The binder covered a broad face of a Leptospira transferase hexapeptide repeat protein, where neighbouring loops presented a patch of valine, leucine and threonine side chains, flanked by tyrosines and rimmed with charged groups. Two helices of the 81-residue minibinder lay across this surface. Every structure and outcome described here was computed, and nothing about binding was measured.

Target sequence: MSKVYLYDYEGSLCWKPFDLSDKEEFEKRNIWIGENVKFGENVFISRGATIRDQVKIQSYVVIGDHVTIGDRATIEDHVKILGYSTILKYAVIRDRAEIGDYSVIGLNAVIEDYAKIGNRVVIGYSAKIGYGAEIRDGVKIGDSAVIGDGVKIGNKAKIADHTIIESDQVIR

Starting binder: DSLFEKFFEQFAEILFKLADLMRKLEKEGSEKAKRKLKRFYKIKQKAIDFLQDSDDGSESEETWEEAIEKIEDAMEEVEND

Predicted structure:
Amino acid sequence: MSKVYLYDYEGSLCWKPFDLSDKEEFEKRNIWIGENVKFGENVFISRGATIRDQVKIQSYVVIGDHVTIGDRATIEDHVKILGYSTILKYAVIRDRAEIGDYSVIGLNAVIEDYAKIGNRVVIGYSAKIGYGAEIRDGVKIGDSAVIGDGVKIGNKAKIADHTIIESDQVIR
Amino acid sequence: DSLFEKFFEQFAEILFKLADLMRKLEKEGSEKAKRKLKRFYKIKQKAIDFLQDSDDGSESEETWEEAIEKIEDAMEEVEND
Repeated sequence: MSKVYLYDYEGSLCWKPFDLSDKEEFEKRNIWIGENVKFGENVFISRGATIRDQVKIQSYVVIGDHVTIGDRATIEDHVKILGYSTILKYAVIRDRAEIGDYSVIGLNAVIEDYAKIGNRVVIGYSAKIGYGAEIRDGVKIGDSAVIGDGVKIGNKAKIADHTIIESDQVIR
Repeated sequence: DSLFEKFFEQFAEILFKLADLMRKLEKEGSEKAKRKLKRFYKIKQKAIDFLQDSDDGSESEETWEEAIEKIEDAMEEVEND
């Protein structure tokens, strides 16, 4: 049986492993896990999270308060998704990427390894964020945009649909 | 550009507002706040359902506008309760 870590608010005041069959422990924390979800080891799930059907979550993933992960999304090793963020269906978040608070990752979007997505960022449908790119707070990335490796995009920038930004560019 | 992109931004703003409201209620922590939090959670999930179900671009502008209005009305109802 797969186990995940949930915070023990009433007892030891630390993270504890629970079997997925421990439905009461999930319900009292308002955590909803859909059908056919796969978990690696050392996955931490905060209260209010919703993980929908057929999601694959690898190891050492941290899922923040009230995060929703849409159907068939893939969350790779060591990913951290901060609170109130939404990962829409089919999105892929690669190794060690970080997603800030309140951010929305669009359907079929791909966030490559080590990418850092700030707070209140919107990543459009099928957009790709390259390896190690940094997308600062409030940025909006249009549908099907391609953000190259190592790109840095400054606060509140708006990148149009289908825009291609070459690697290592800095957009203020 | 598709209607999906136009309305996706509006849904993102709704999700931002929902997150702000839910975070405030979670900090408040009263039993009334906990009940409101669950109501906002349900609204959030319905918004996400609509957004994910409309990804093929087949929905009309009127359908998108009706969904947004319904969601926003529901949010105001909880907020004013």

The first design made the substitution D49E on the binder's second helix, where the aspartate formed a salt bridge with target R52. It scored below the starting sequence, which remained the incumbent, the best design so far and the parent of the next. Glutamate kept the bridge, but a backbone hydrogen bond between binder Q45 and target R52 disappeared, suggesting that the longer acid held the arginine in a less useful position.

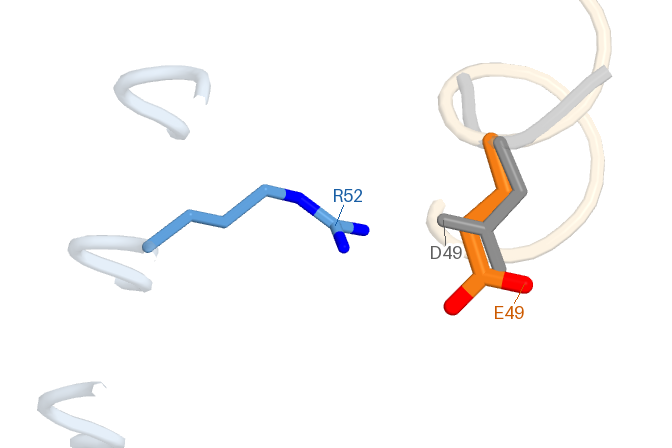
D49E beside target R52, with the old side chain gray, the new one orange and target residues blue. These views use one predicted model apiece and draw its polar contacts as dashes; the text counts only contacts that most of the models share.

The next design combined E9H, R23F and Q45Y. Binder E9 had paired with target K158, R23 had lain against target Y84 and Y102, and Q45 had hydrogen-bonded to target R52 and T68. The combination scored far below the incumbent, and no reliable bound arrangement emerged. Replacing polar contacts with rings at several sites may have been too disruptive, but no single substitution could be blamed.

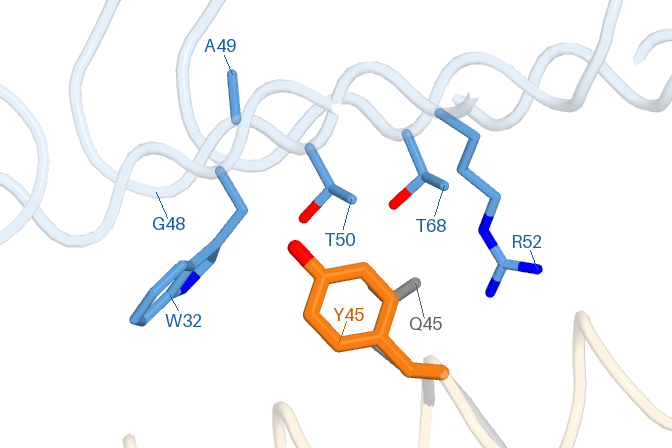
Q45Y laid onto the earlier pose, near target W32, T50, R52 and T68.

I48W replaced an isoleucine nestled among target R52, T68 and T86. This design fell far below the incumbent. It could not be placed on the target with confidence, probably because the indole was too large for a site that accommodated a compact branched chain.

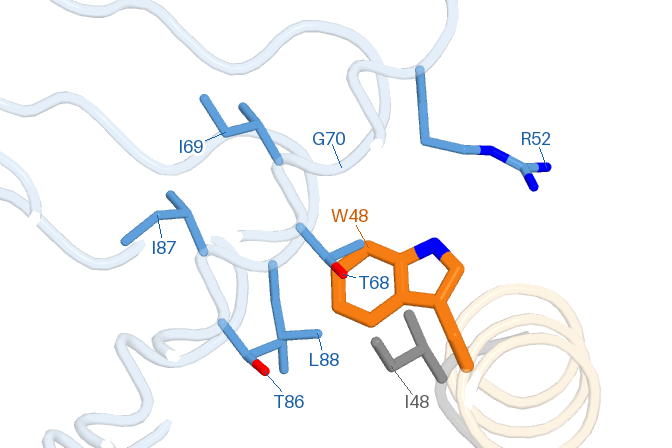
I48W among target R52, T68, T86 and L88.

In the loop after the second helix, D55Y replaced an aspartate that paired with target K89 and touched L107. The design scored about level with the incumbent and was not retained. Tyrosine gave up the salt bridge and rested on target L107 and Y125, apparently an even trade of charge pairing for packing.

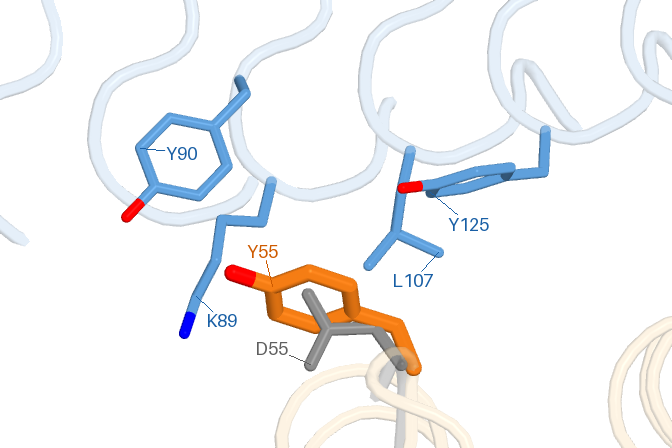
D55Y with target K89, L107 and Y125.

A19K, K44R and D55S were tried together. The alanine had touched target Y84 and Y102, the lysine had hydrogen-bonded to the backbone of target H66, and the aspartate had paired with target K89. The result scored below the incumbent. Binder K19 still met both tyrosines, R44 added hydrogen bonds to target T68, T86 and the Y84 backbone, and S55 kept only target L107. Nearby salt bridges were reshuffled, with binder D20 losing target R120. The cause was not isolated, but added hydrogen bonds had not ensured a gain.

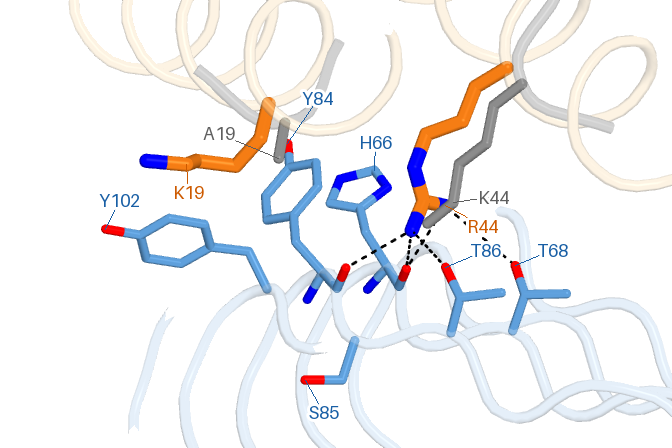
K44R and A19K near target H66, T68, Y84, T86 and Y102.

K44L, on its own, removed the amine that reached the backbone of target H66. The design came in below the incumbent. Leucine found no lasting contact, and binder E26 also lost its hydrogen bond to that histidine. The site seemed to suit lysine's long reach and polar tip.

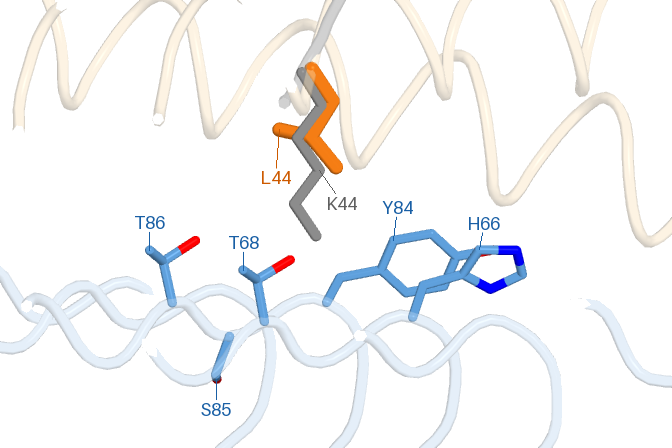
K44L facing target H66, T68, Y84 and T86.

On the first helix, M22H exchanged a methionine that leaned on target H66. It scored below the incumbent, although histidine kept that contact and added target Y84. Binder E26 no longer lay against target R47, so the rigid ring may have disturbed neighbours that a flexible methionine accommodated.

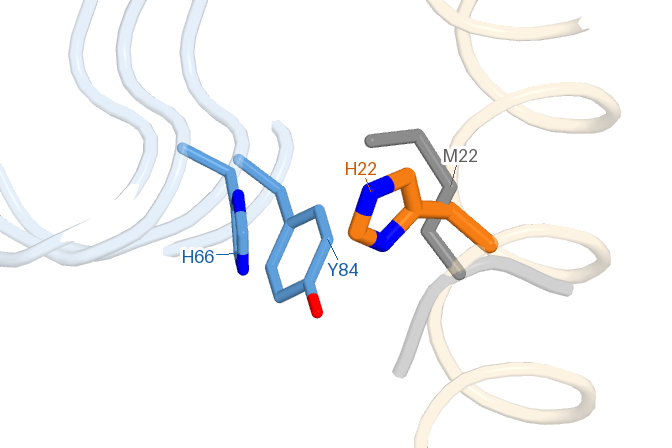
M22H beside target H66 and Y84.

L15Y put an aromatic ring in place of a leucine resting on target T86. The score dropped far below the incumbent's, and the prediction gave no dependable complex. A plausible reading was that the space over this part of the patch could not admit a large ring with a polar end.

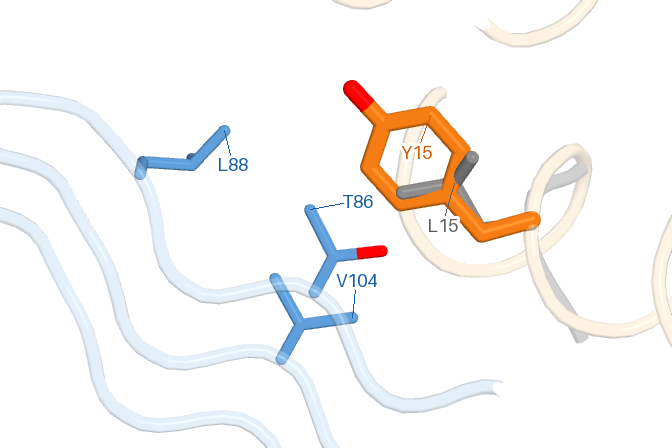
L15Y near target T86, L88 and V104.

Q52N shortened a binder glutamine that touched target L88 and K89 and hydrogen-bonded with the latter. The design scored roughly even with the incumbent, which stayed in place. Asparagine preserved the hydrogen bonds but no longer reached the leucine, implying that this bit of packing contributed little.

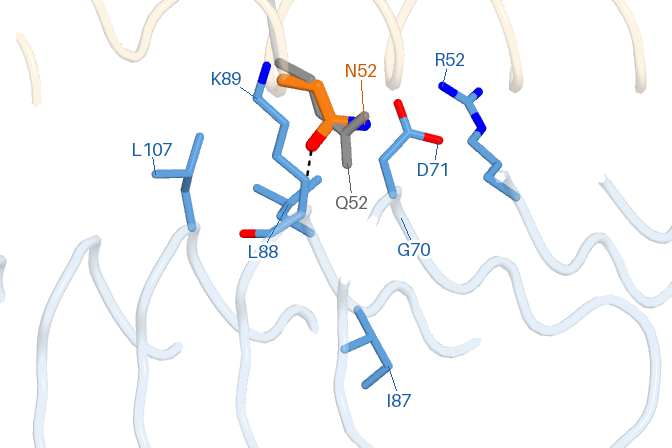
Q52N with target D71, L88 and K89.

Near the binder's amino terminus, F4H replaced a phenylalanine lying against target Y125. This design scored above the incumbent and took its place. Histidine kept the ring contact and added a hydrogen bond to target D143, while binder F8 and L51 also engaged the tyrosine. A polar ring probably suited this boundary between aromatic and acidic surface.

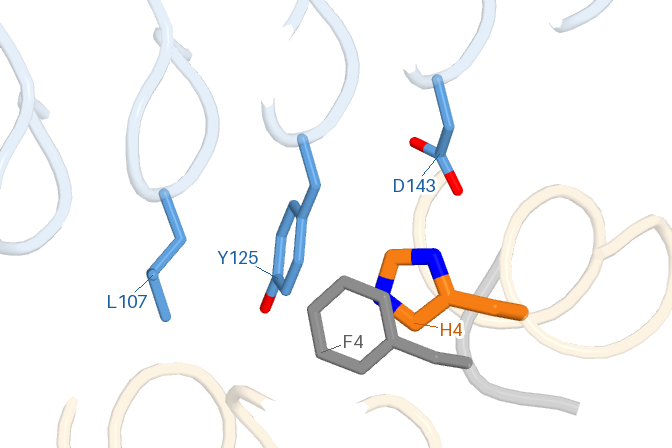
F4H with target L107, Y125 and D143.

With H4 carried forward, R23K altered an arginine that spanned target Y84 and Y102 and hydrogen-bonded to Y102. The score was essentially unchanged, and arginine was kept. Lysine touched only the first tyrosine, so contact with the second appeared dispensable from this position.

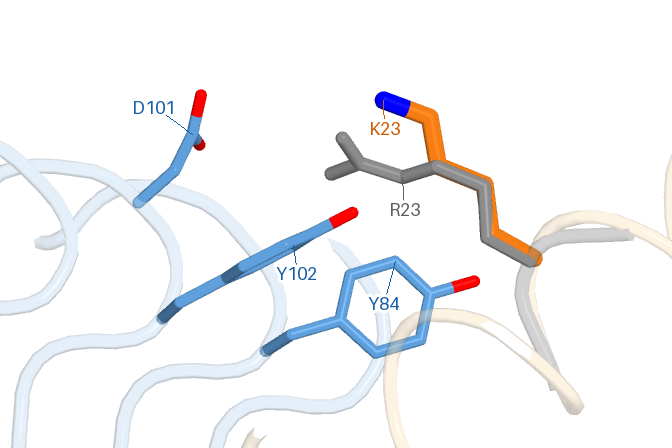
R23K near target Y84, D101 and Y102.

Another design joined D1F, F8L and L15I. Binder D1 had only grazed target D161, and L15 had brushed target T86 and V104, whereas F8 had spread across target L88, V104, G106, V122, G124 and Y125. It scored far below the incumbent. The new F1 reached target K158 and A160, and I15 remained marginal, but L8 retained only target V122 and Y125. Uncovering the central patch was the likeliest cause, though F8L was never tested alone.

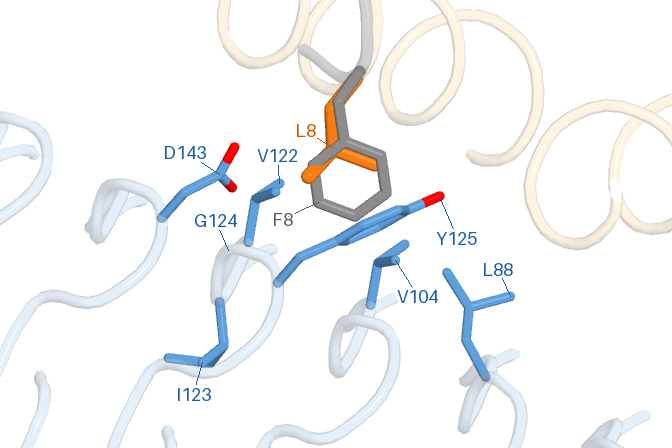
F8L over target L88, V104, V122, G124 and Y125.

D56P changed a loop aspartate that had no persistent partner on the target. The design scored on a par with the incumbent and was set aside. Proline settled against target Y125 while binder D55 let go of target K89 and L107, and the gain and loss may have cancelled.

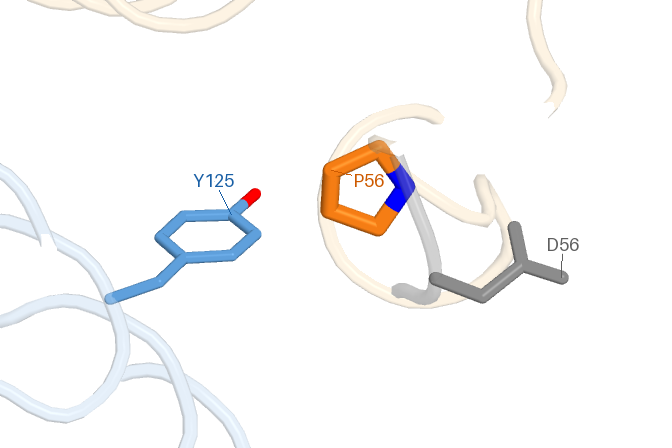
D56P beside target Y125, with the old binder laid onto the new pose.

E5T replaced a glutamate pressed close to another acid, target D161. Scoring above the incumbent, this design became the new parent. Threonine hydrogen-bonded to target D143 and D161, and binder D1 gained a hydrogen bond to the D161 backbone. The substitution probably relieved repulsion and supplied a hydroxyl that the acidic edge could use.

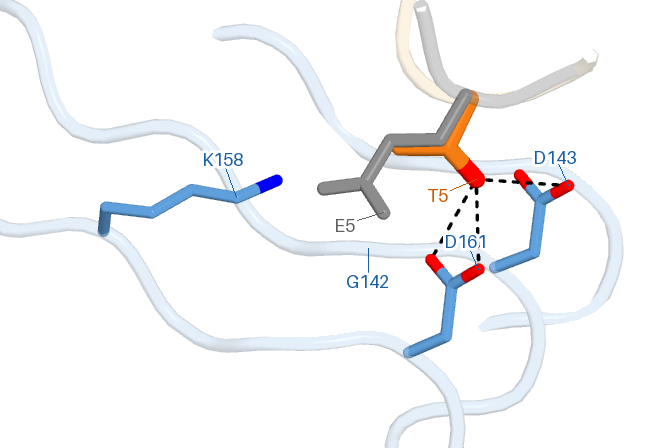
E5T among target D143, K158 and D161.

A19G, D55P and D56P were then added to H4 and T5. Binder A19 had touched target Y84 and Y102, D55 had engaged target K89 and L107, and D56 had lacked a steady contact. The design scored above the incumbent, and all three substitutions were kept. Both prolines lay against target Y125, the salt bridge to K89 was gone, and glycine scarcely reached its tyrosines. A stiffer loop fitted to an aromatic face could have explained the gain, but D56P alone had been neutral earlier, and the glycine's share was unknown.

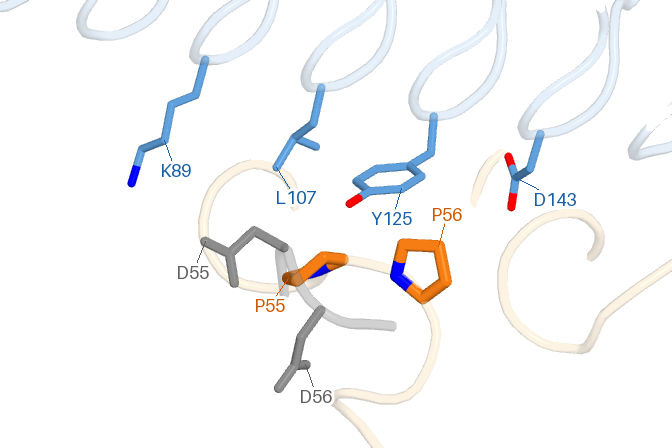
D55P and D56P near target K89, L107 and Y125.

A12Q, F16N and D49H changed an alanine over target V104 and V122, a phenylalanine against target Y102 and R120, and the aspartate paired with target R52. Together they scored far below the incumbent. Glutamine kept the valine contacts and added hydrogen bonds to target K140 and the backbone of Y102 and R120, but asparagine lost the packing on R120, and histidine only skimmed R52. The new bonds seemingly could not repay the lost aromatic surface and salt bridge, although the individual effects were not separated.

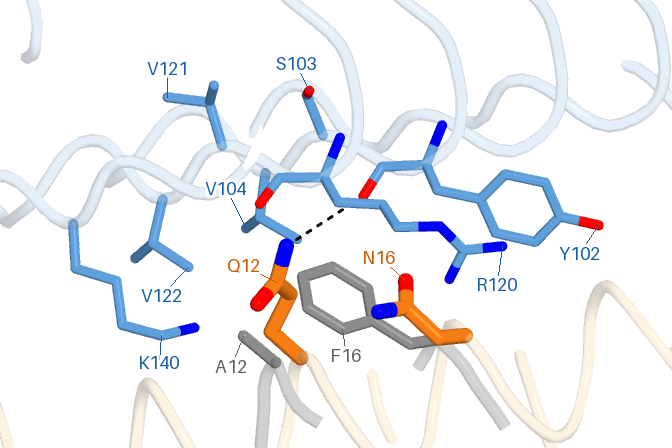
A12Q and F16N with target Y102, V104, R120, V122 and K140.

The best design overall carried F4H, E5T, A19G, D55P and D56P. It scored far above the starting binder, and its interface was predicted with confidence.

Final binder: DSLHTKFFEQFAEILFKLGDLMRKLEKEGSEKAKRKLKRFYKIKQKAIDFLQDSPPGSESEETWEEAIEKIEDAMEEVEND

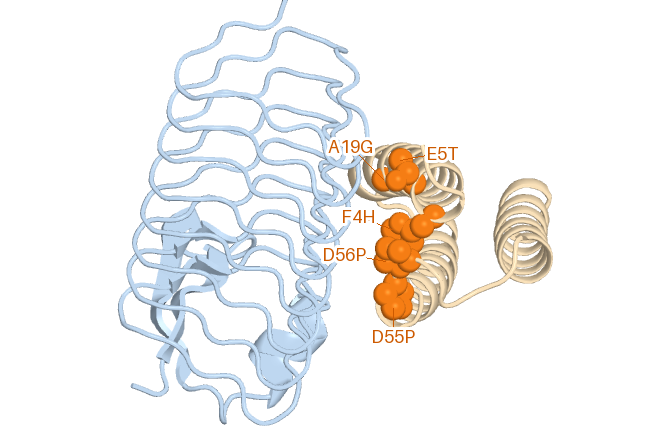
The final complex, with the target pale blue, the binder pale orange and the side chains that differ from the start as orange spheres.

The predictions favored a closely fitted nonpolar centre: binder F8 across target L88, V104 and V122, a small A12 beside it, F16 against target Y102 and R120, and medium-sized aliphatic chains at 15 and 48. Large aromatics at 15 or 48 were each enough to undo the modelled complex, whereas the case for 8, 12 and 16 rested on contacts and combined substitutions. Around that centre, the preferred residues were methionine at 22 and lysine at 44, both meeting target H66, and aspartate rather than glutamate at 49 for target R52. Binder positions 23 and 52 tolerated conservative changes.

At the acidic edge formed by target D143 and D161, the predictions favored hydrogen-bond donors, histidine at 4 and threonine at 5, and argued against an acid at 5. Beside target Y125 they favored prolines at 55 and 56, at least in company with glycine at 19, and the nearby salt bridge to target K89 appeared expendable. The changes to avoid were those that crowded the central patch or thinned its aromatic cover, even when they brought extra hydrogen bonds.